# Tuning a minibinder against a ketosteroid isomerase-like protein

The binder covered a patch formed by two helical stretches and an adjoining loop on a ketosteroid isomerase-like protein from Streptomycetaceae. The patch offered nonpolar proline, alanine and phenylalanine side chains among polar and charged ones.

Target sequence: MHSINFNEGTTMSASVIQFFYEAMKSQDPAALATSLADDVVIAEPSALPYGGTTTSRDEFFQKVPGWLNQFSTWQFVEGEIFGDGDRLAGLWSAVFTAHASGETFRYQQFERYEVRGRAISKVDVYQSDTQGLIDFFKKNGPAW

Starting binder, 71 residues: SSDRSLVLAVIRMALSQVDRNPRGMRNSIEFAAERFPSAGDYIRDIDLESLDAEELRRVAEEVLRMVEAQQ

The two are predicted to dock like this:
Amino acid sequence: MHSINFNEGTTMSASVIQFFYEAMKSQDPAALATSLADDVVIAEPSALPYGGTTTSRDEFFQKVPGWLNQFSTWQFVEGEIFGDGDRLAGLWSAVFTAHASGETFRYQQFERYEVRGRAISKVDVYQSDTQGLIDFFKKNGPAW
Amino acid sequence: SSDRSLVLAVIRMALSQVDRNPRGMRNSIEFAAERFPSAGDYIRDIDLESLDAEELRRVAEEVLRMVEAQQ
Repeated sequence: MHSINFNEGTTMSASVIQFFYEAMKSQDPAALATSLADDVVIAEPSALPYGGTTTSRDEFFQKVPGWLNQFSTWQFVEGEIFGDGDRLAGLWSAVFTAHASGETFRYQQFERYEVRGRAISKVDVYQSDTQGLIDFFKKNGPAW
Repeated sequence: SSDRSLVLAVIRMALSQVDRNPRGMRNSIEFAAERFPSAGDYIRDIDLESLDAEELRRVAEEVLRMVEAQQ
């Protein structure tokens, strides 16, 4: 006799996103890399210095964290996951700290996900305060 | 192989933050060594815990070359 289950078959896709958030929080490169498909498509807001679409995990790592890590430290704060299956999204917050100035900037970003197997295959990124990020990067990062 | 692509991504990501995350870099070198015998042989006699960030970067770059060279 089984206990009552509401969503026994839906947790796999949402658990991939949960693992992704844990990997970001732990700052473990192997965990982060395994959470993403090798051909993951990530679309960043075009107004950002790293804006546009990358079509592989390696391209994304070089373009986005690779650029940001040159002048700043990034720390995941918290995230919420919405939906499951083919309707997956999340909202998370993080803090940048500029190396030279010590200035911090806290922000949120919303993401729509697609999952393939145990890895994220697509991320569409939306910013709550794109101008705030631009201002922080203009002040603290290299010209672009 | 699929392991090659994954390990390359791991090492490159760790390199981008080695100054502020040496633990992540050491873990990533070990991740590569577990999957690629040439990298395992290379680091066998290296005490990764004793290395500073510049030394870790040099070891990681050699491991990266070894993984890139695999068929």

All structures and effects on binding were computed, not measured. In the binder's first helix, Leu6, Ala9, Val10 and Met13 together covered target Pro29, Ala30, Ala33, Arg57, Phe61 and Pro65, while Phe31 in its second helix met target Ala30. Each mutant was compared with the parent sequence, the best design up to that point. Swaps came in pairs, so outcomes belonged to pairs and explanations remained inferences.

## Arg20Phe + Phe31Asn

Binder Arg20, in the first helix, grazed target Thr73, and Phe31 rested on target Ala30. Under these swaps, the predicted interface became much weaker. No reliable pose emerged, perhaps because a small polar asparagine could not replace the ring's nonpolar contact.

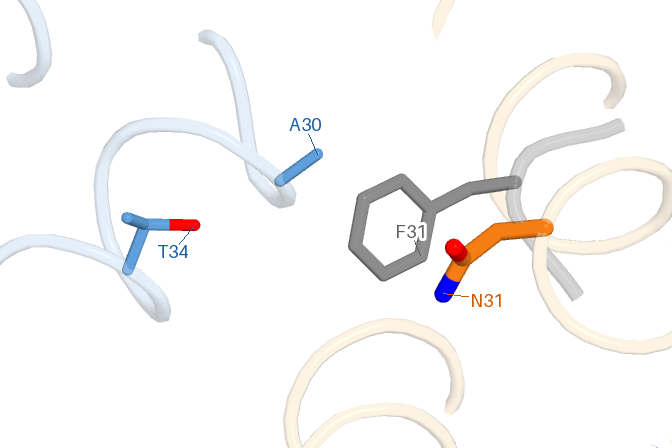
Phe31Asn beside target Ala30 and Thr34, with the old side chain gray, the new one orange and target residues blue. Dashes in these pictures mark polar contacts in a single prediction; the discussion ignores those that don't recur across predictions.

## Leu6Val + Ala9Gln

Binder Leu6 lay against target Ala33 and Arg57, and Ala9 against target Phe61. With these swaps engineered in, the target was predicted to find the binder a far tighter partner, and the mutant became the parent sequence.

Val6 contacted target Arg57, Asp58 and Phe61, with a backbone hydrogen bond to Asp58. Gln9 kept the Phe61 contact, and binder Arg20 gained a hydrogen bond to target Gln27. Redistributing bulk along the helix may have seated it better.

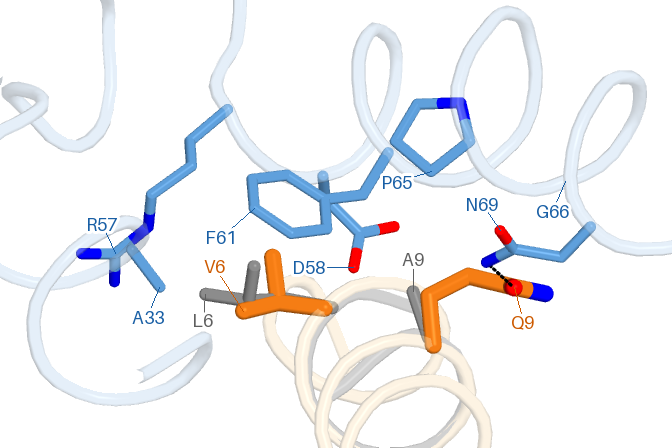
Leu6Val + Ala9Gln, with the old binder overlaid on the new pose, near target Ala33, Arg57, Asp58 and Phe61.

## Ser16Glu + Gln17Leu

In the binder's first helix, Ser16 had no lasting contact, while Gln17 hydrogen-bonded to the backbone of target Gln27. On this prediction, the swaps made binding about the same, and the parent was kept. Glu16 brushed target Asn69 and Leu17 leaned on target Gln27, so new packing possibly offset the lost bond.

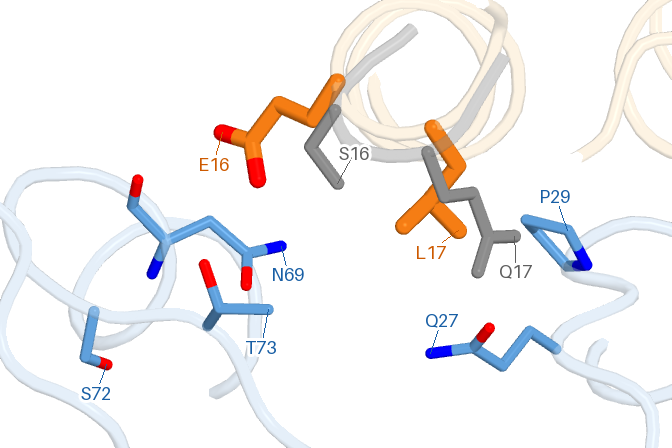
Ser16Glu + Gln17Leu near target Gln27, Pro29 and Asn69.

## Val10Leu + Phe31Ala

Binder Val10 sat on target Pro29 and Ala30, and Phe31 now covered target Ala30 and Ala33. Set against the parent sequence, this mutant was a much weaker predicted binder. It could not be placed confidently. Leucine may have crowded the interface, or alanine left too much uncovered.

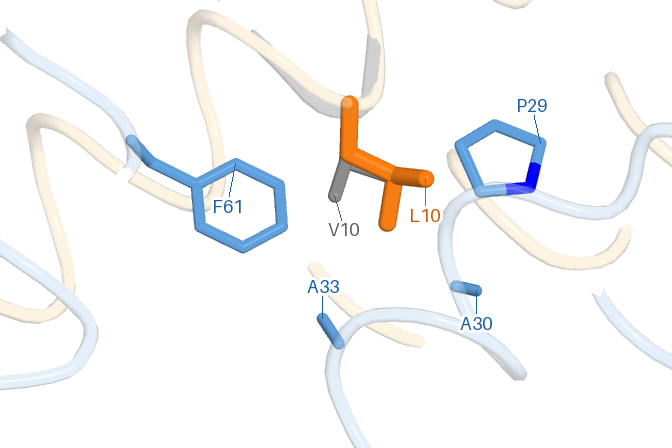
Val10Leu, overlaid on the parent's pose, near target Pro29, Ala30 and Phe61.

## Gln9Phe + Val10Leu

Binder Gln9 touched target Phe61, beside Val10 on target Pro29 and Ala30. In the model, the swaps rendered the binder far less sticky. Its position was uncertain. Val10Leu had now appeared in two poor pairs, suggesting limited room, though phenylalanine's bulk could also have contributed.

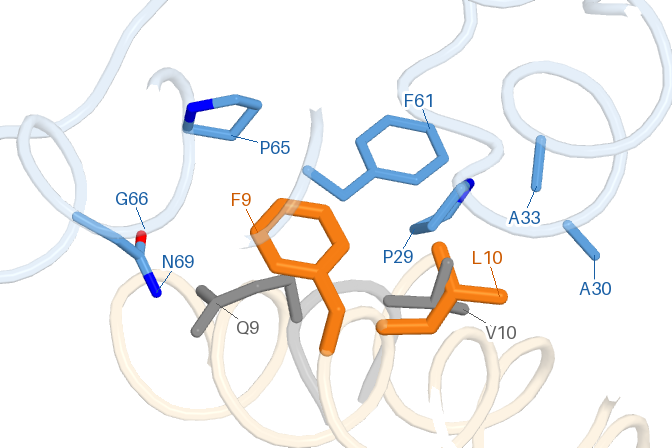
Gln9Phe + Val10Leu near target Pro29, Ala30, Phe61 and Pro65.

## Val10Ile + Phe31Leu

Binder Val10 and Phe31 shared target Ala30, reaching Pro29 and Ala33 respectively. The computed effect of these conservative swaps was a large reduction in binding. No dependable pose was found although both residues stayed nonpolar, suggesting that shape mattered at one or both positions.

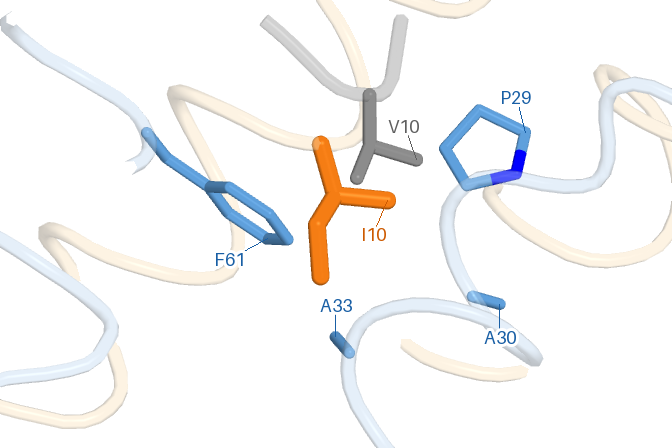
Val10Ile near target Pro29, Ala30, Ala33 and Phe61.

## Asp3Arg + Phe31Tyr

Binder Asp3, early in the first helix, grazed target Arg57, while Phe31 covered target Ala30 and Ala33. Under these swaps, the predicted interface became stronger, and both were carried forward.

Tyr31 retained both alanine contacts, consistent with a flat ring suiting their small methyl groups. Arg3 found no stable partner, and binder Val6 lost its backbone bond to target Asp58. These changes did not readily explain the gain.

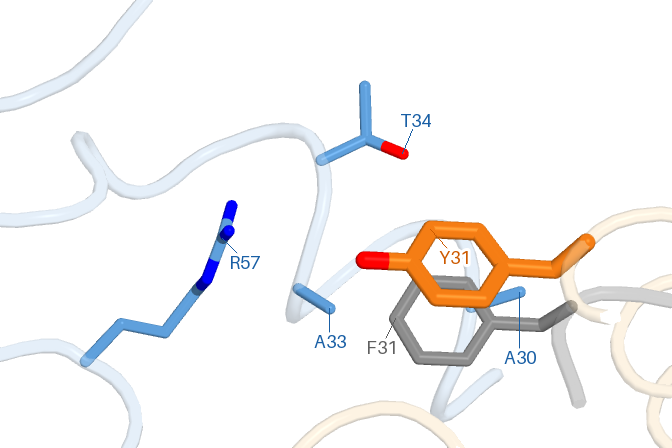
Phe31Tyr near target Ala30, Ala33, Thr34 and Arg57.

## Gln9Leu + Ser28Lys

Binder Gln9 now lay against target Phe61 and Gln62, hydrogen-bonding to Asp58 and the Gln62 backbone. Ser28, in the binder's second helix, skimmed target Pro29 and Ala30. Once given these swaps, the binder was predicted to be a far looser partner. It had no well-defined pose. Leucine could not supply glutamine's hydrogen bonds, and lysine may have fitted poorly beside the nonpolar patch.

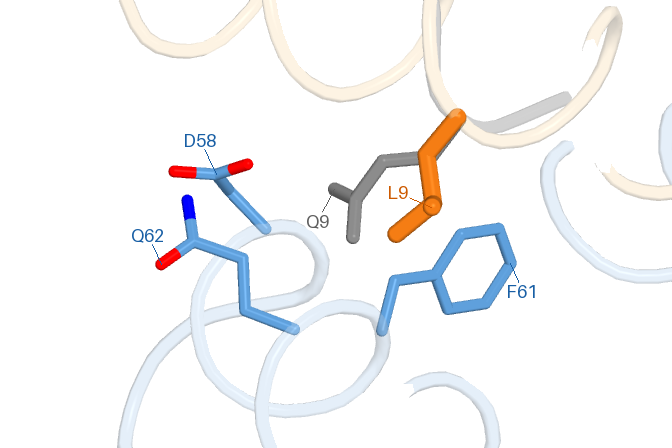
Gln9Leu, overlaid on the parent's pose, near target Asp58, Phe61 and Gln62.

## Gly24His + Asn27Lys

In the binder's second helix, Gly24 made no persistent contact and Asn27 hydrogen-bonded to target Asp28. By the prediction, the swaps made binding much weaker. No trustworthy pose resulted. Although lysine might attract aspartate, the larger side chains perhaps lacked room.

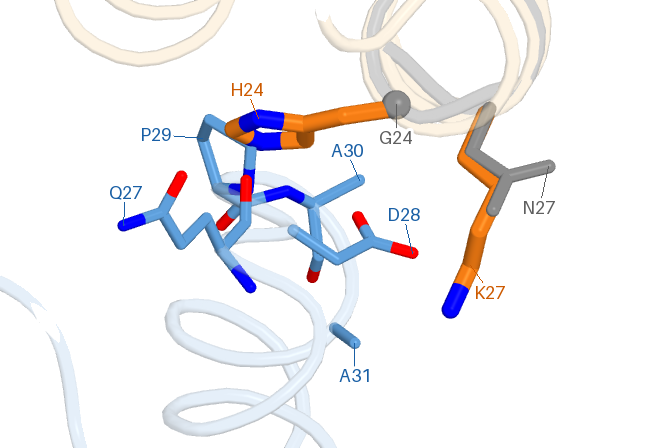
Gly24His + Asn27Lys, overlaid on the parent's pose, near target Gln27, Asp28 and Pro29.

## Gln9Met + Ala14Val

Binder Gln9 engaged target Asp58, Phe61 and Gln62, while Ala14, on the same helix, just reached target Pro29. Compared with the parent sequence, the mutant was expected to bind far more weakly.

Met9 contacted target Phe61 and Gln62 without hydrogen bonds, Val14 pressed on target Pro29, and binder Arg20 lost its bond to target Gln27. Packing apparently could not compensate for the missing polar contacts.

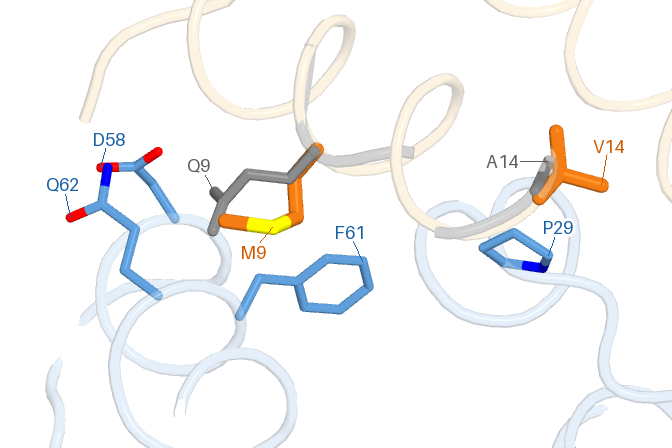
Gln9Met + Ala14Val near target Pro29, Asp58, Phe61 and Gln62.

## Gln9Leu + Gln17Gly

Both binder glutamines made hydrogen bonds, Gln9 to target Asp58 and Gln62, and Gln17 to target Gln27. As modelled, the swaps left the binder much less sticky.

Leu9 touched only target Phe61, and Gly17 had no regular partner. Binder Ser5, Val6 and Met13 lost contacts with target Asp58, Arg57 and Pro65 respectively. Removing both amides, and adding flexible glycine, probably unsettled the helix.

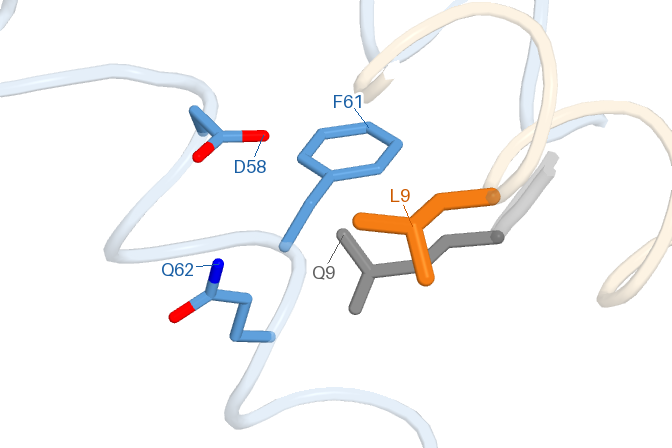
Gln9Leu near target Asp58, Phe61 and Gln62.

## Ser5Arg + Gly24Ala

Binder Ser5, in the first helix, hydrogen-bonded to target Asp58 and Gln62, whereas Gly24 lacked a consistent contact. Judged against the parent sequence, the predicted effect on binding was an improvement, and this mutant became the parent.

Arg5 lay along target Asp58 in a salt bridge, and Ala24 nestled against target Asp28. Binder Gln9 lost its links to target Asp58 and Gln62. The charge pair, the small helix-favoring alanine, or both presumably outweighed that loss.

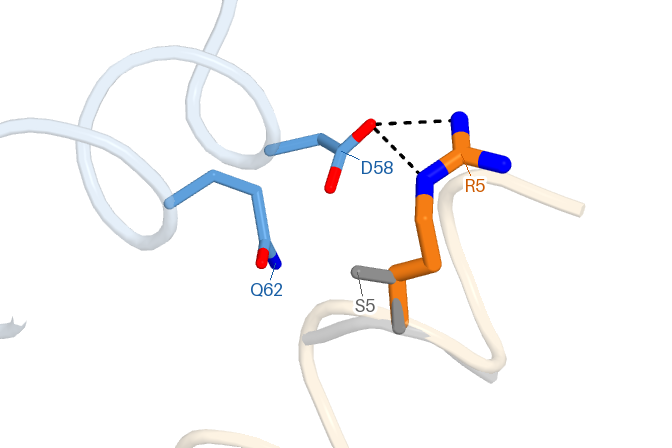
Ser5Arg near target Asp58 and Gln62.

## Asn21Pro + Arg23Ile

Asn21, in the binder's loop, hydrogen-bonded to the backbone of target Ser26 and Gln27. Arg23, in its second helix, grazed Ser26. Under these swaps, the modelled interface became far weaker.

Pro21 and Ile23 only brushed target Ser26 and Asp28 respectively, and binder Arg20 lost its bond to target Gln27. Proline cannot donate hydrogen bonds, which plausibly released the loop.

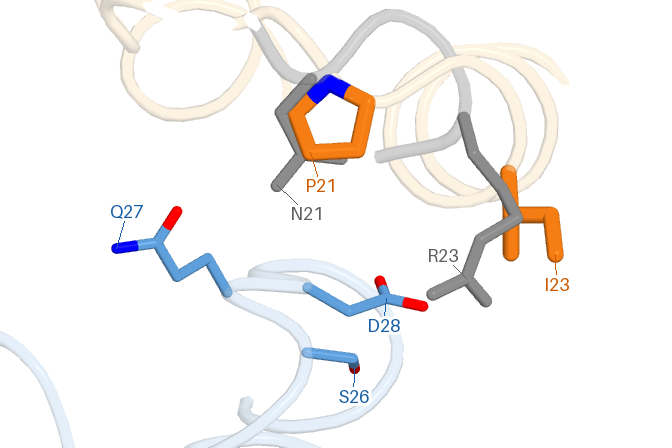
Asn21Pro + Arg23Ile near target Ser26, Gln27 and Asp28.

## Val10Tyr + Ser28Leu

Binder Val10 now fitted among target Pro29, Ala30 and Phe61, with binder Ser28 lightly touching the first two. With these swaps, the target was expected to find the binder a much looser partner. No convincing pose appeared, possibly because the added bulk held the helices off the surface.

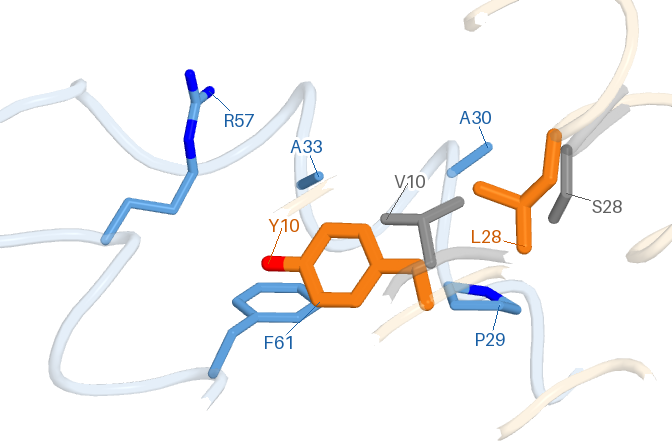
Val10Tyr + Ser28Leu, overlaid on the parent's pose, near target Pro29, Ala30 and Phe61.

## Gln17Met + Arg20Pro

Binder Gln17 and Arg20 both hydrogen-bonded to target Gln27. On this prediction, the swaps made binding weaker. Met17 rested on target Gln27 and Pro29, while Pro20 held no contact. Since a pair containing Leu17 had been tolerated, losing arginine or placing proline in a helix seemed the likelier cause.

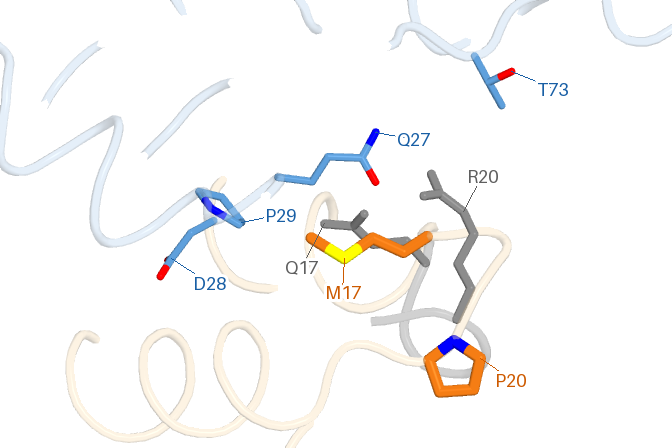
Gln17Met + Arg20Pro near target Gln27, Asp28, Pro29 and Thr73.

## Val10Ala + Met13Ser

Binder Val10 touched target Pro29, Ala30 and Phe61, and Met13 spanned target Pro29, Phe61 and Pro65. Against the parent sequence, this mutant was a far weaker predicted binder. Both new residues reached only Pro29. Binder Val6 picked up target Phe61, but the nonpolar center was probably left underfilled.

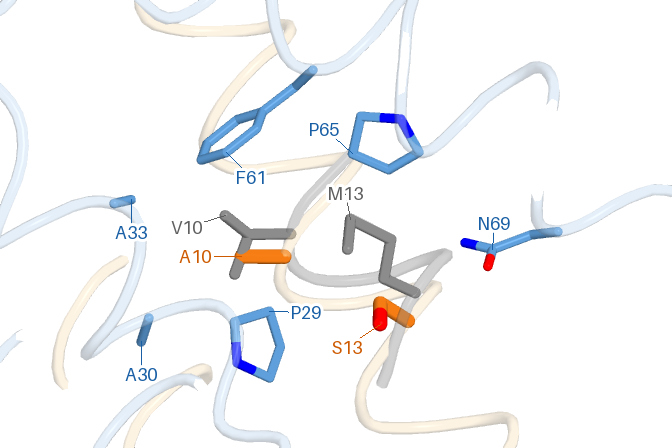
Val10Ala + Met13Ser near target Pro29, Ala30, Phe61 and Pro65.

## What the target wants from a binder

The best design carried Asp3Arg + Ser5Arg + Leu6Val + Ala9Gln + Gly24Ala + Phe31Tyr and was predicted to bind far better than the start.

Final sequence: SSRRRVVLQVIRMALSQVDRNPRAMRNSIEYAAERFPSAGDYIRDIDLESLDAEELRRVAEEVLRMVEAQQ

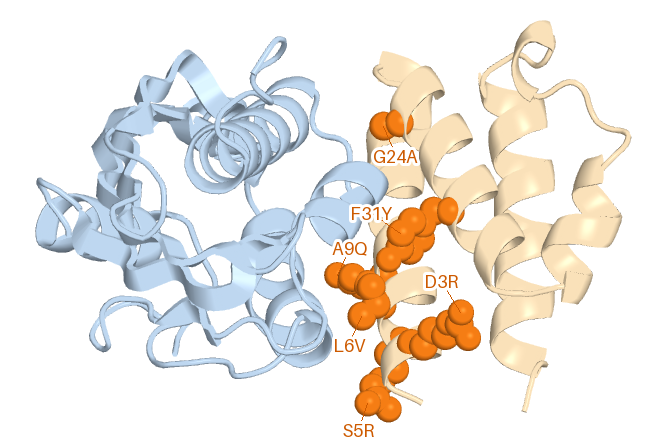
The final complex, with the target pale blue, the binder pale orange and side chains differing from the start as orange spheres.

The predictions favored a closely fitted nonpolar center: binder Val10 on target Pro29, Ala30 and Phe61, the long Met13 reaching target Pro65, and an aromatic ring at position 31 over target Ala30 and Ala33. Beside these, they favored compact Val6 against target Arg57 and Asp58, together with Gln9, which finally both rested on target Phe61 and hydrogen-bonded to its backbone.

Around this center, the favored design paired binder Arg5 with target Asp58, and set the small Ala24 and hydrogen-bonding Asn27 against target Asp28. Binder Gln17, Arg20 and Asn21 supplied hydrogen bonds to the target's Ser26–Gln27 segment, although position 17 also accepted leucine alongside Glu16.

The predictions disfavored pairs that enlarged or shrank binder Val10, shortened Met13, removed the ring at 31, made Gln9 nonpolar, put bulky residues at 24, 27 or 28, or introduced proline at 20 or 21. Because no swap was tested alone, the recurring patterns at positions 9, 10 and 31 offered the firmest guidance.